# Side-chain substitutions in a minibinder against a fungal FHA domain

A site made almost entirely of loops offers a binder an awkward mixture: exposed backbone groups that need hydrogen-bond partners, prolines and other nonpolar side chains that favor burial, and aspartates that are costly to remove from water. The FHA domain-containing protein from Schizophyllaceae posed this problem to a helical minibinder of 75 residues. All structures and effects of substitutions were inferred from computational predictions, and none was measured.

Target sequence: MSSRSVSIKLAPTQGSFPFDTKTLSLTPDAPRITLGVPPPKSHVAPSPRNGLFEPLHGTVLPLTLAVTHAELYLESGKVLIRDLDSPFGTFVNTQPIRAPTPLKPGDVITLGKRINRNAKTPRDITDDQLRPISLQVTVLST

Starting binder: SVDIEALLKDPDVVKAAPKIAERFLFLYGHVKGASKQRQINLLEELLISMRANRDKISPDIIKKVEDFLEKFKAQ

A model of the two together, with the target as the first chain:
């Protein structure tokens, strides 16, 4: 029972920083996936199969998404998410999480926050950079 | 005193990394009411950004920010 693998689909919701839908596998041998910005000089490229988010046009990422923002993991047959002390937080169904939180199919996760543009916003910050990652979860048993 | 806004407005920091300083001052305005740990994590992201530009930013300036972070953690 506890040795089963789980596939998780993470699809962008309206208003999210754009990304291609992710399909992630959590297995007993690899039960944890970190969600975030690729570290500088990382040898691992972003892909739909990992937790790394690809920059738009090679350089543009959400300002509120951290390198080690959150972690998805499998524990006792449940899929959980926890915030890794990100500067702007992790939210499930609009509620900030402060502890490992079980995920159900249809849950909406937000990594970071939307920042509204105002007169103090630097001119070269694009609207996409002000968006969080916002995604809907589908949990697929295997 | 150990003040994140003062660090990000420090003339040496602004001169060395003007766009990074401006961006993180903007971000600090949206996190300064949060916990100390979240503010520490913003400073860690600042250092990641500065180190990614190490070929253009003096090691002395990066060290200044590193020393600031150590003092901020300790208070």
């Amino acid at each position: 029972m506890s040795s089963r693998s789980v596939s998780i689909k993470l699809a962008p919701t309206q208003g999210s920083f754009p990304f291609d839908t992710k399909t992630l596998s959590l297995t007993p041998d690899a039960p944890r996936i970190t969600l975030g910005v690729p570290p500088p000089k990382s040898h691992v490229a972003p892909s739909p199969r990992n937790g790394l988010f690809e920059p738009l046009h090679g350089t543009v990422l959400p300002l509120t998404l951290a390198v080690t923002h959150a972690e998805l993991y499998l524990e006792s047959g449940k899929v959980l998410i926890r915030d890794l002390d990100s500067p702007f937080g992790t939210f499930v169904n609009t509620q900030p999480i402060r502890a490992p939180t079980p995920l159900k199919p249809g849950d909406v996760i937000t990594l970071g926050k939307r920042i509204n543009r105002n007169a103090k916003t630097p001119r070269d910050i694009t609207d996409d950079q002000l968006r969080p990652i916002s995604l809907q979860v589908t949990v697929l048993s295997t | 005193s150990v003040d994140i806004e003062a660090l990000l407005k420090d003339p040496d920091v602004v001169k060395a990394a003007p766009k990074i300083a401006e961006r993180f001052l903007f971000l600090y305005g949206h996190v300064k009411g949060a916990s100390k740990q979240r503010q520490i994590n913003l400073l860690e992201e600042l250092l990641i950004s500065m180190r990614a530009n190490r070929d253009k930013i003096s090691p002395d300036i990066i060290k200044k920010v590193e020393d600031f972070l150590e003092k901020f953690k300790a208070q």

In the starting model, binder helix 3 laid Phe26, Leu27, His30 and Val31 against a nonpolar surface that included target Leu63, Phe88 and Ile115. Helix 4 presented Arg38, Asn41 and Glu45 to the target backbone, and Ile48 and Ala52 to target Pro40. A script made each mutant from the best design so far, called the baseline. All substitutions were in the binder.

## Arg23Gln/Leu42Val

When Arg23Gln/Leu42Val was applied, predicted binding went down. Arg23 in helix 3 had rested against target Leu63, whereas glutamine only grazed that residue and target Gln129. In helix 4, the smaller Val42 still reached target Pro87. Either shortening may have reduced the buried surface. The starting design remained the baseline.

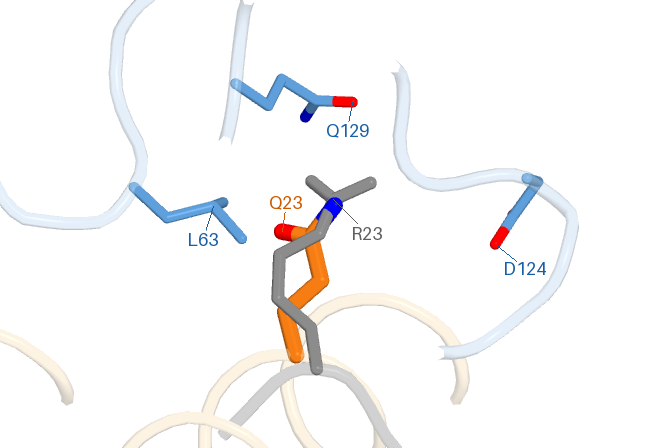
Arg23Gln near target Leu63, Asp124 and Gln129, with the old side chain gray, the new one orange and target residues blue. The close-ups each come from a single predicted structure, whose polar contacts are dashed; the discussion ignores those that don't recur across predictions.

## Ala21Ile/Ser49Glu

The modelled interaction of the Ala21Ile/Ser49Glu mutant gained strength over the baseline. Neither position 21 in helix 3 nor position 49 in helix 4 touched the target consistently, before or after, so the contacts did not explain the gain. Both substitutions were carried forward.

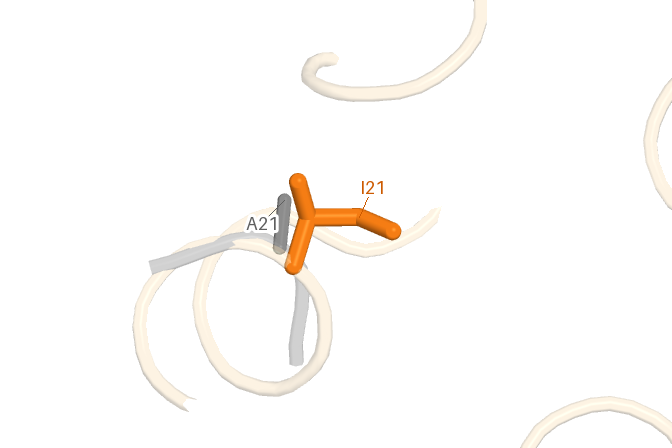
Ala21Ile, with no target residue close enough to be drawn.

## Gln37Asp/Ile48Asn

Predicted affinity for Gln37Asp/Ile48Asn was severely compromised. Gln37 in helix 4 had lain against target Asp85, and aspartate kept that contact while bringing two negative charges together. Further along the helix, Ile48 had covered target Pro40 and Val67, but polar asparagine found no lasting partner. Repulsion and lost nonpolar packing were both plausible causes, and the pair was dropped.

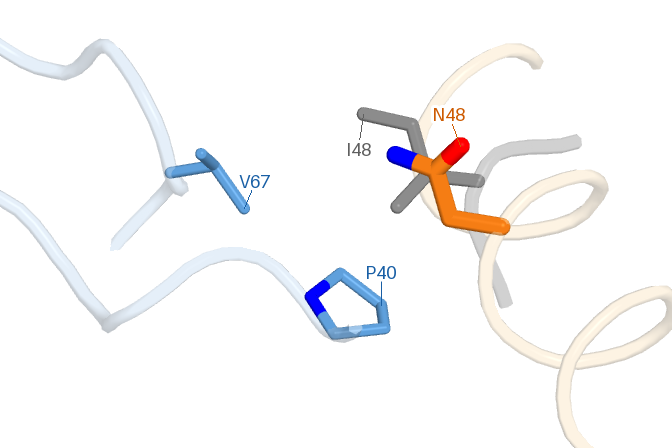
Ile48Asn beside target Pro40 and Val67.

## Phe26Trp/Glu45Lys

With Phe26Trp/Glu45Lys, computed binding fell. Phe26 in helix 3 had nestled among target Leu63, Ile115, Thr121, Pro122, Ile125 and Leu130, and the larger tryptophan kept all but Leu130. Glu45 in helix 4 had touched target Ala66 and hydrogen-bonded to the backbone of target Val67. Lysine, a donor where glutamate was an acceptor, bonded instead to the target backbone at Pro62, Leu63 and Leu65.

The salt bridge to target Asp124 also passed from binder Lys19 to Arg23. The new contacts apparently did not repay the losses, and the baseline stood.

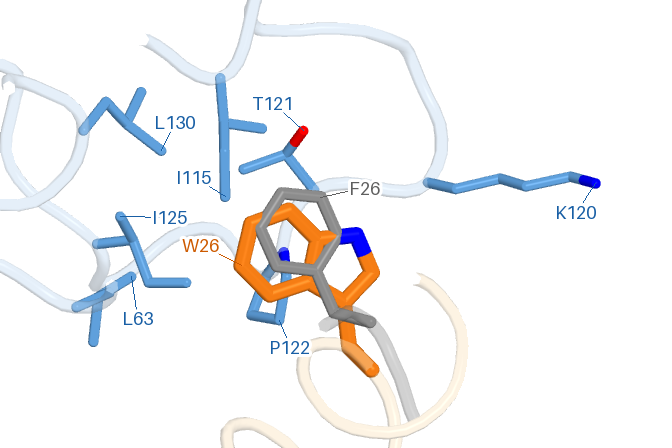
Phe26Trp among target Leu63, Ile115, Thr121, Pro122, Ile125 and Leu130.

## Leu42Phe/Lys64Leu

The Leu42Phe/Lys64Leu mutant was predicted to interact more strongly than the baseline. Position 42 in helix 4 stayed against target Pro87, now with an aromatic ring, which often suits proline. Position 64 in helix 5 had no stable target contact in either form. Elsewhere, binder Phe26 gained contact with target Lys120, and binder Arg38 with target Asp85 and Ser86. Phe42 offered the more direct explanation, but its effect was not isolated. Both substitutions entered the baseline.

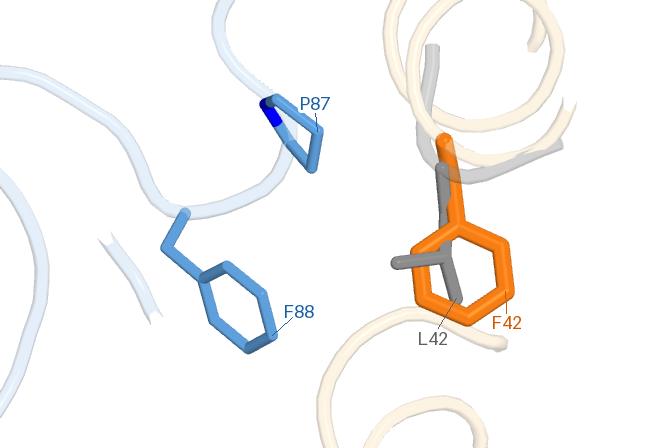
Leu42Phe beside target Pro87 and Phe88.

## Glu70Lys

Expected affinity for Glu70Lys was essentially unaltered. Neither side chain at this helix 5 position engaged the target steadily, which probably explained why a charge reversal mattered so little. Glu70 was retained.

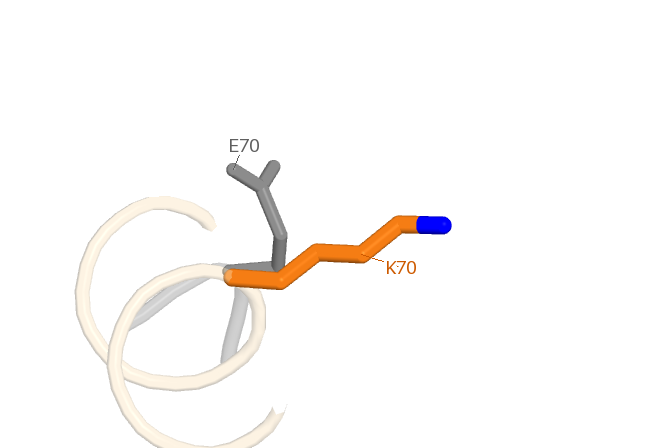
Glu70Lys, with no target residue near enough to appear.

## Ala34Leu

Once Ala34Leu was introduced, predicted binding dropped sharply. Ala34, in the loop between helices 3 and 4, had only brushed target Pro87, and leucine did no more. Meanwhile, binder Arg38 lost its packing against target Asp85 and Ser86. The added bulk may have disturbed the loop and the seating of the following helix. Alanine stayed.

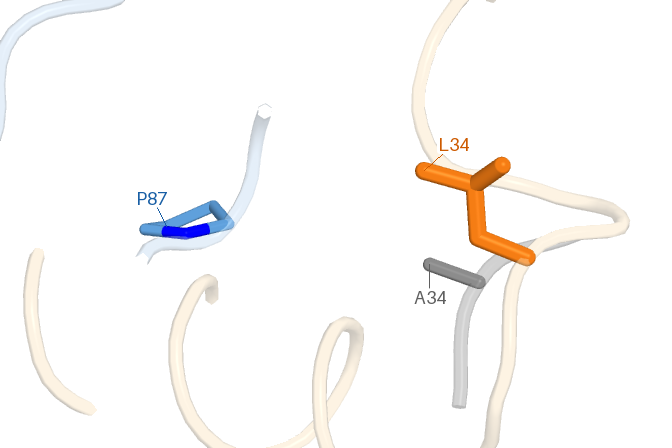
Ala34Leu next to target Pro87.

## Glu22Pro/Glu45Lys

The computed interaction of Glu22Pro/Glu45Lys lost much strength against the baseline. Glu22 had leaned on target Pro122, which proline scarcely reached. Lacking an amide hydrogen, proline may also have distorted helix 3. Lys45 gave up target Ala66 and Val67 for backbone hydrogen bonds to target Leu63 and Leu65. Either substitution could have been costly, and neither was kept.

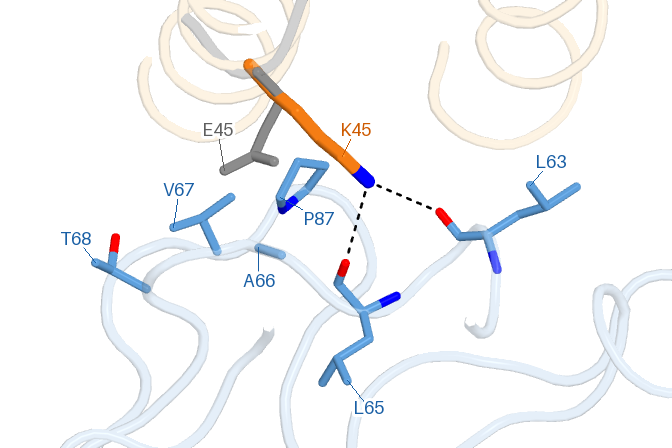
Glu45Lys with target Leu63, Leu65, Ala66 and Val67.

## His30Gly

Predicted affinity for His30Gly improved. His30 in helix 3 had contacted target Phe88 and Ile115, while glycine made only a glancing approach to Phe88, so the contacts alone did not account for the gain. Removing a partly polar ring from a nonpolar surface may have eased crowding or the cost of shedding water. Gly30 joined the baseline.

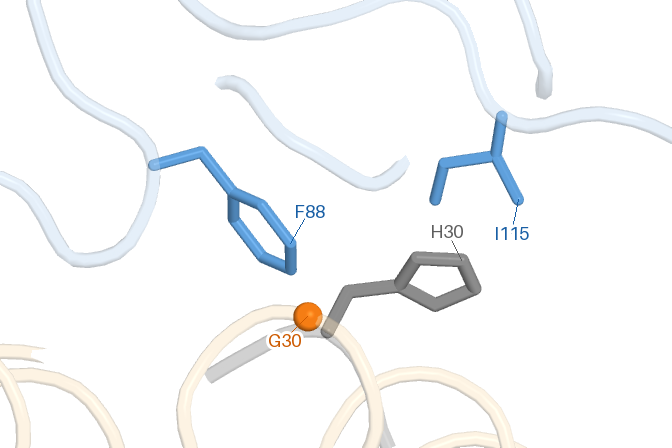
His30Gly beside target Phe88 and Ile115.

## Asn41Ser/Ala52Leu

Applying Asn41Ser/Ala52Leu lowered modelled binding. Asn41 in helix 4 had hydrogen-bonded to the target backbone at both Leu84 and Asp85. The shorter serine kept the Asp85 bond and the contact with target Pro87, but missed Leu84. Leu52 met target Pro40 as alanine had, and binder Glu45 stopped packing against target Val67. Lost reach at 41 or extra bulk at 52 could have been responsible. The baseline was unchanged.

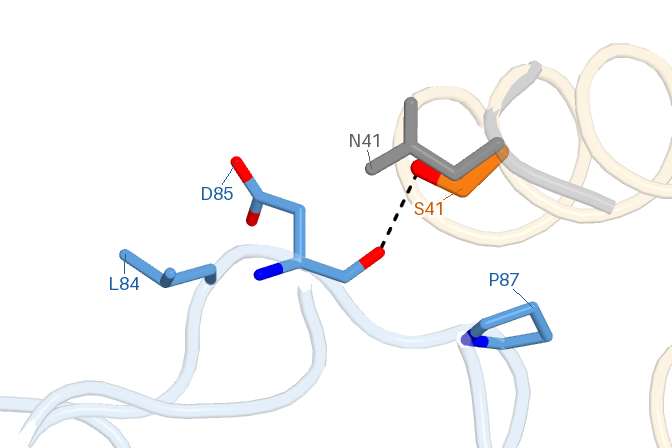
Asn41Ser with target Leu84, Asp85 and Pro87.

## Arg38Tyr/Glu45Trp

The interaction predicted for Arg38Tyr/Glu45Trp was far weaker than the baseline's. Arg38 had lain along target Asp85 and Ser86 and bonded to the Ser86 backbone, while Glu45 had bonded to the backbone of target Val67. The mutant could not be placed reliably on the target, leaving its contacts unknown. Bulky rings presumably made poor replacements for one or both of these flexible, charged helix 4 side chains. The pair was discarded.

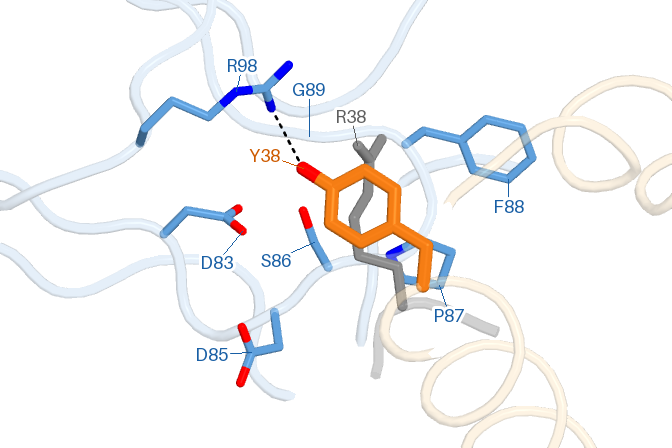
Arg38Tyr with target Asp83, Asp85, Ser86, Pro87 and Arg98.

## Arg38His

Computed affinity for Arg38His was greatly reduced. Again the position of the binder was uncertain, this time after a single substitution. Histidine, shorter and mostly neutral, probably could not reproduce arginine's reach to the backbone of target Ser86 or its positive charge beside target Asp85. Arg38 was retained.

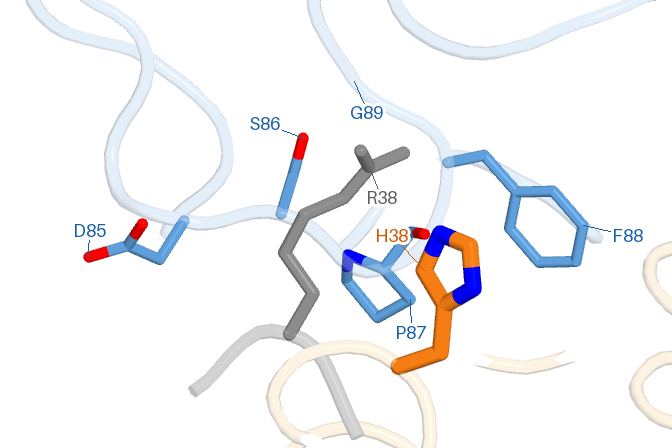
Arg38His laid onto the earlier design's pose, with target Asp85 through Gly89.

## Phe26Tyr/Glu45Leu

With Phe26Tyr/Glu45Leu in place, expected binding fell steeply. Tyrosine kept most of the contacts of Phe26, exchanged target Leu130 for Ile125 and added a hydrogen bond to target Thr121. Leu45 touched target Ala66 and Pro87, but its side chain could not bond to the backbone of target Val67. Binder Ala52 also lost target Pro40. The missing backbone bond was a plausible cause, although a cost from tyrosine could not be excluded. Neither substitution was adopted.

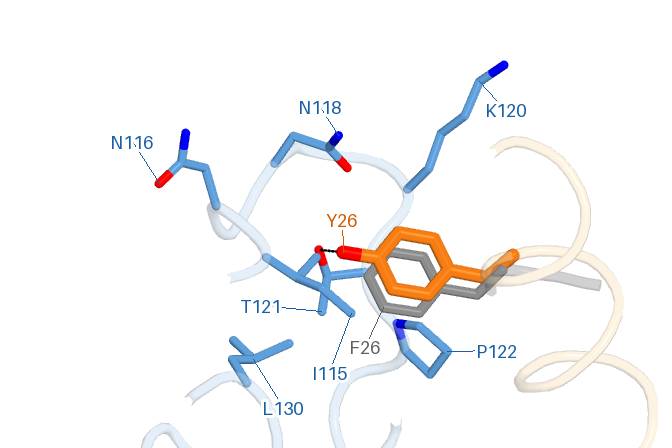
Phe26Tyr among target Ile115, Lys120, Thr121, Pro122 and Leu130.

## Glu22Tyr/Arg38Ser

The modelled interaction of Glu22Tyr/Arg38Ser fell far below the baseline's. Glu22 had contacted target Pro122, and Arg38 target Asp85 and Ser86, but no trustworthy arrangement emerged for the mutant. Given the Arg38His result, losing arginine may have sufficed, and the effect of Tyr22 remained unknown. The baseline stood.

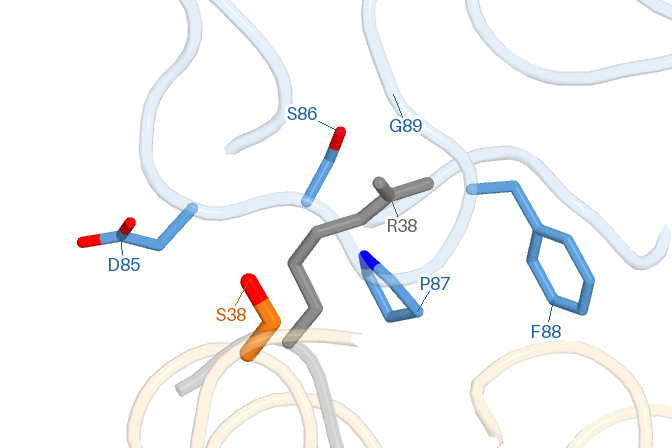
Arg38Ser with target Asp85 through Gly89.

## Arg38Thr

Predicted affinity for Arg38Thr was heavily compromised. Threonine settled against target Pro87, giving up arginine's contacts with target Asp85 and Ser86, including the backbone hydrogen bond. Binder Asn41 also lost its bond to target Leu84, and binder Glu45 its packing against target Val67. This suggested that arginine helped to seat much of helix 4, and it was kept.

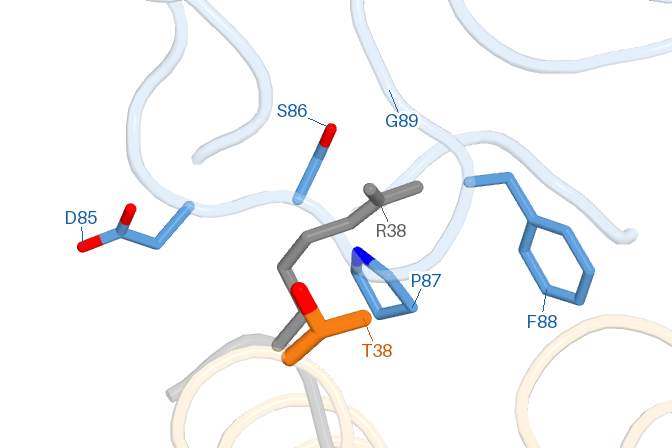
Arg38Thr beside target Asp85, Ser86 and Pro87.

## Val31Trp

When Val31Trp was applied, computed binding went down by a wide margin. Val31 in helix 3 had rested on target Phe88. Tryptophan kept that contact and added both packing and a backbone hydrogen bond with target Pro87, so the contacts did not explain the loss. The large indole may have fitted only with strain. Valine was retained.

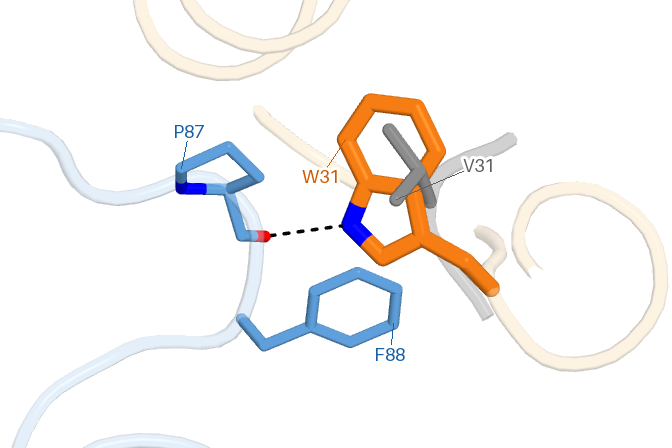
Val31Trp beside target Pro87 and Phe88.

## Ala21Ile/His30Gly/Leu42Phe/Ser49Glu/Lys64Leu

The best design overall was the baseline established by His30Gly, which carried these five substitutions. It was predicted to bind far better than the starting design, and its interface was modelled with confidence.

Final binder: SVDIEALLKDPDVVKAAPKIIERFLFLYGGVKGASKQRQINFLEELLIEMRANRDKISPDIIKLVEDFLEKFKAQ

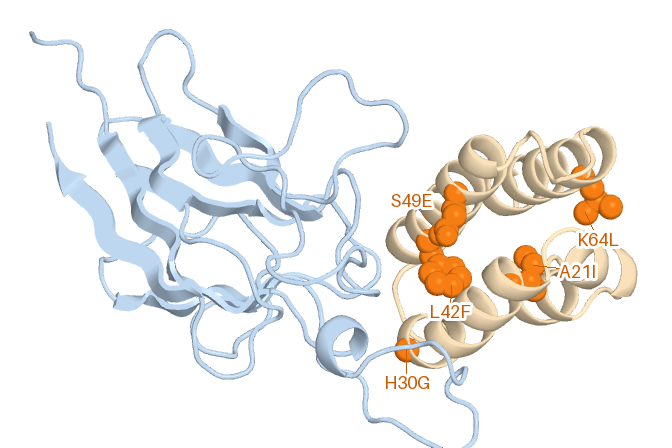
The whole final complex, with the target pale blue, the binder pale orange and side chains that differ from the start as orange spheres.

## What the predictions favored

On binder helix 4, the predictions favored polar side chains able to reach the target's loop backbone: Arg38 to target Ser86, Asn41 to target Leu84 and Asp85, and Glu45 to target Val67. The case for Arg38 was clearest, since positions 41 and 45 were changed only alongside others. Nonpolar packing completed this face, with Phe42 on target Pro87, Ile48 on target Pro40 and Val67, and Ala52 on target Pro40.

On helix 3, the favored design placed Phe26 among target Ile115, Lys120, Thr121, Pro122 and Leu130. Binder Leu27 and Val31 covered target Phe88, while binder Glu22 and Arg23 lay against target Pro122 and Leu63, respectively. Near target Pro87 and Phe88, single substitutions favored the smaller option at three binder positions: Gly30, Val31 and Ala34.

The predictions argued most directly against replacing Arg38 or adding bulk at 31 and 34. Paired substitutions also cautioned against losing Glu45, placing an acid beside target Asp85, making position 48 polar or putting proline in helix 3. Extra contacts alone were no guarantee of better predicted binding.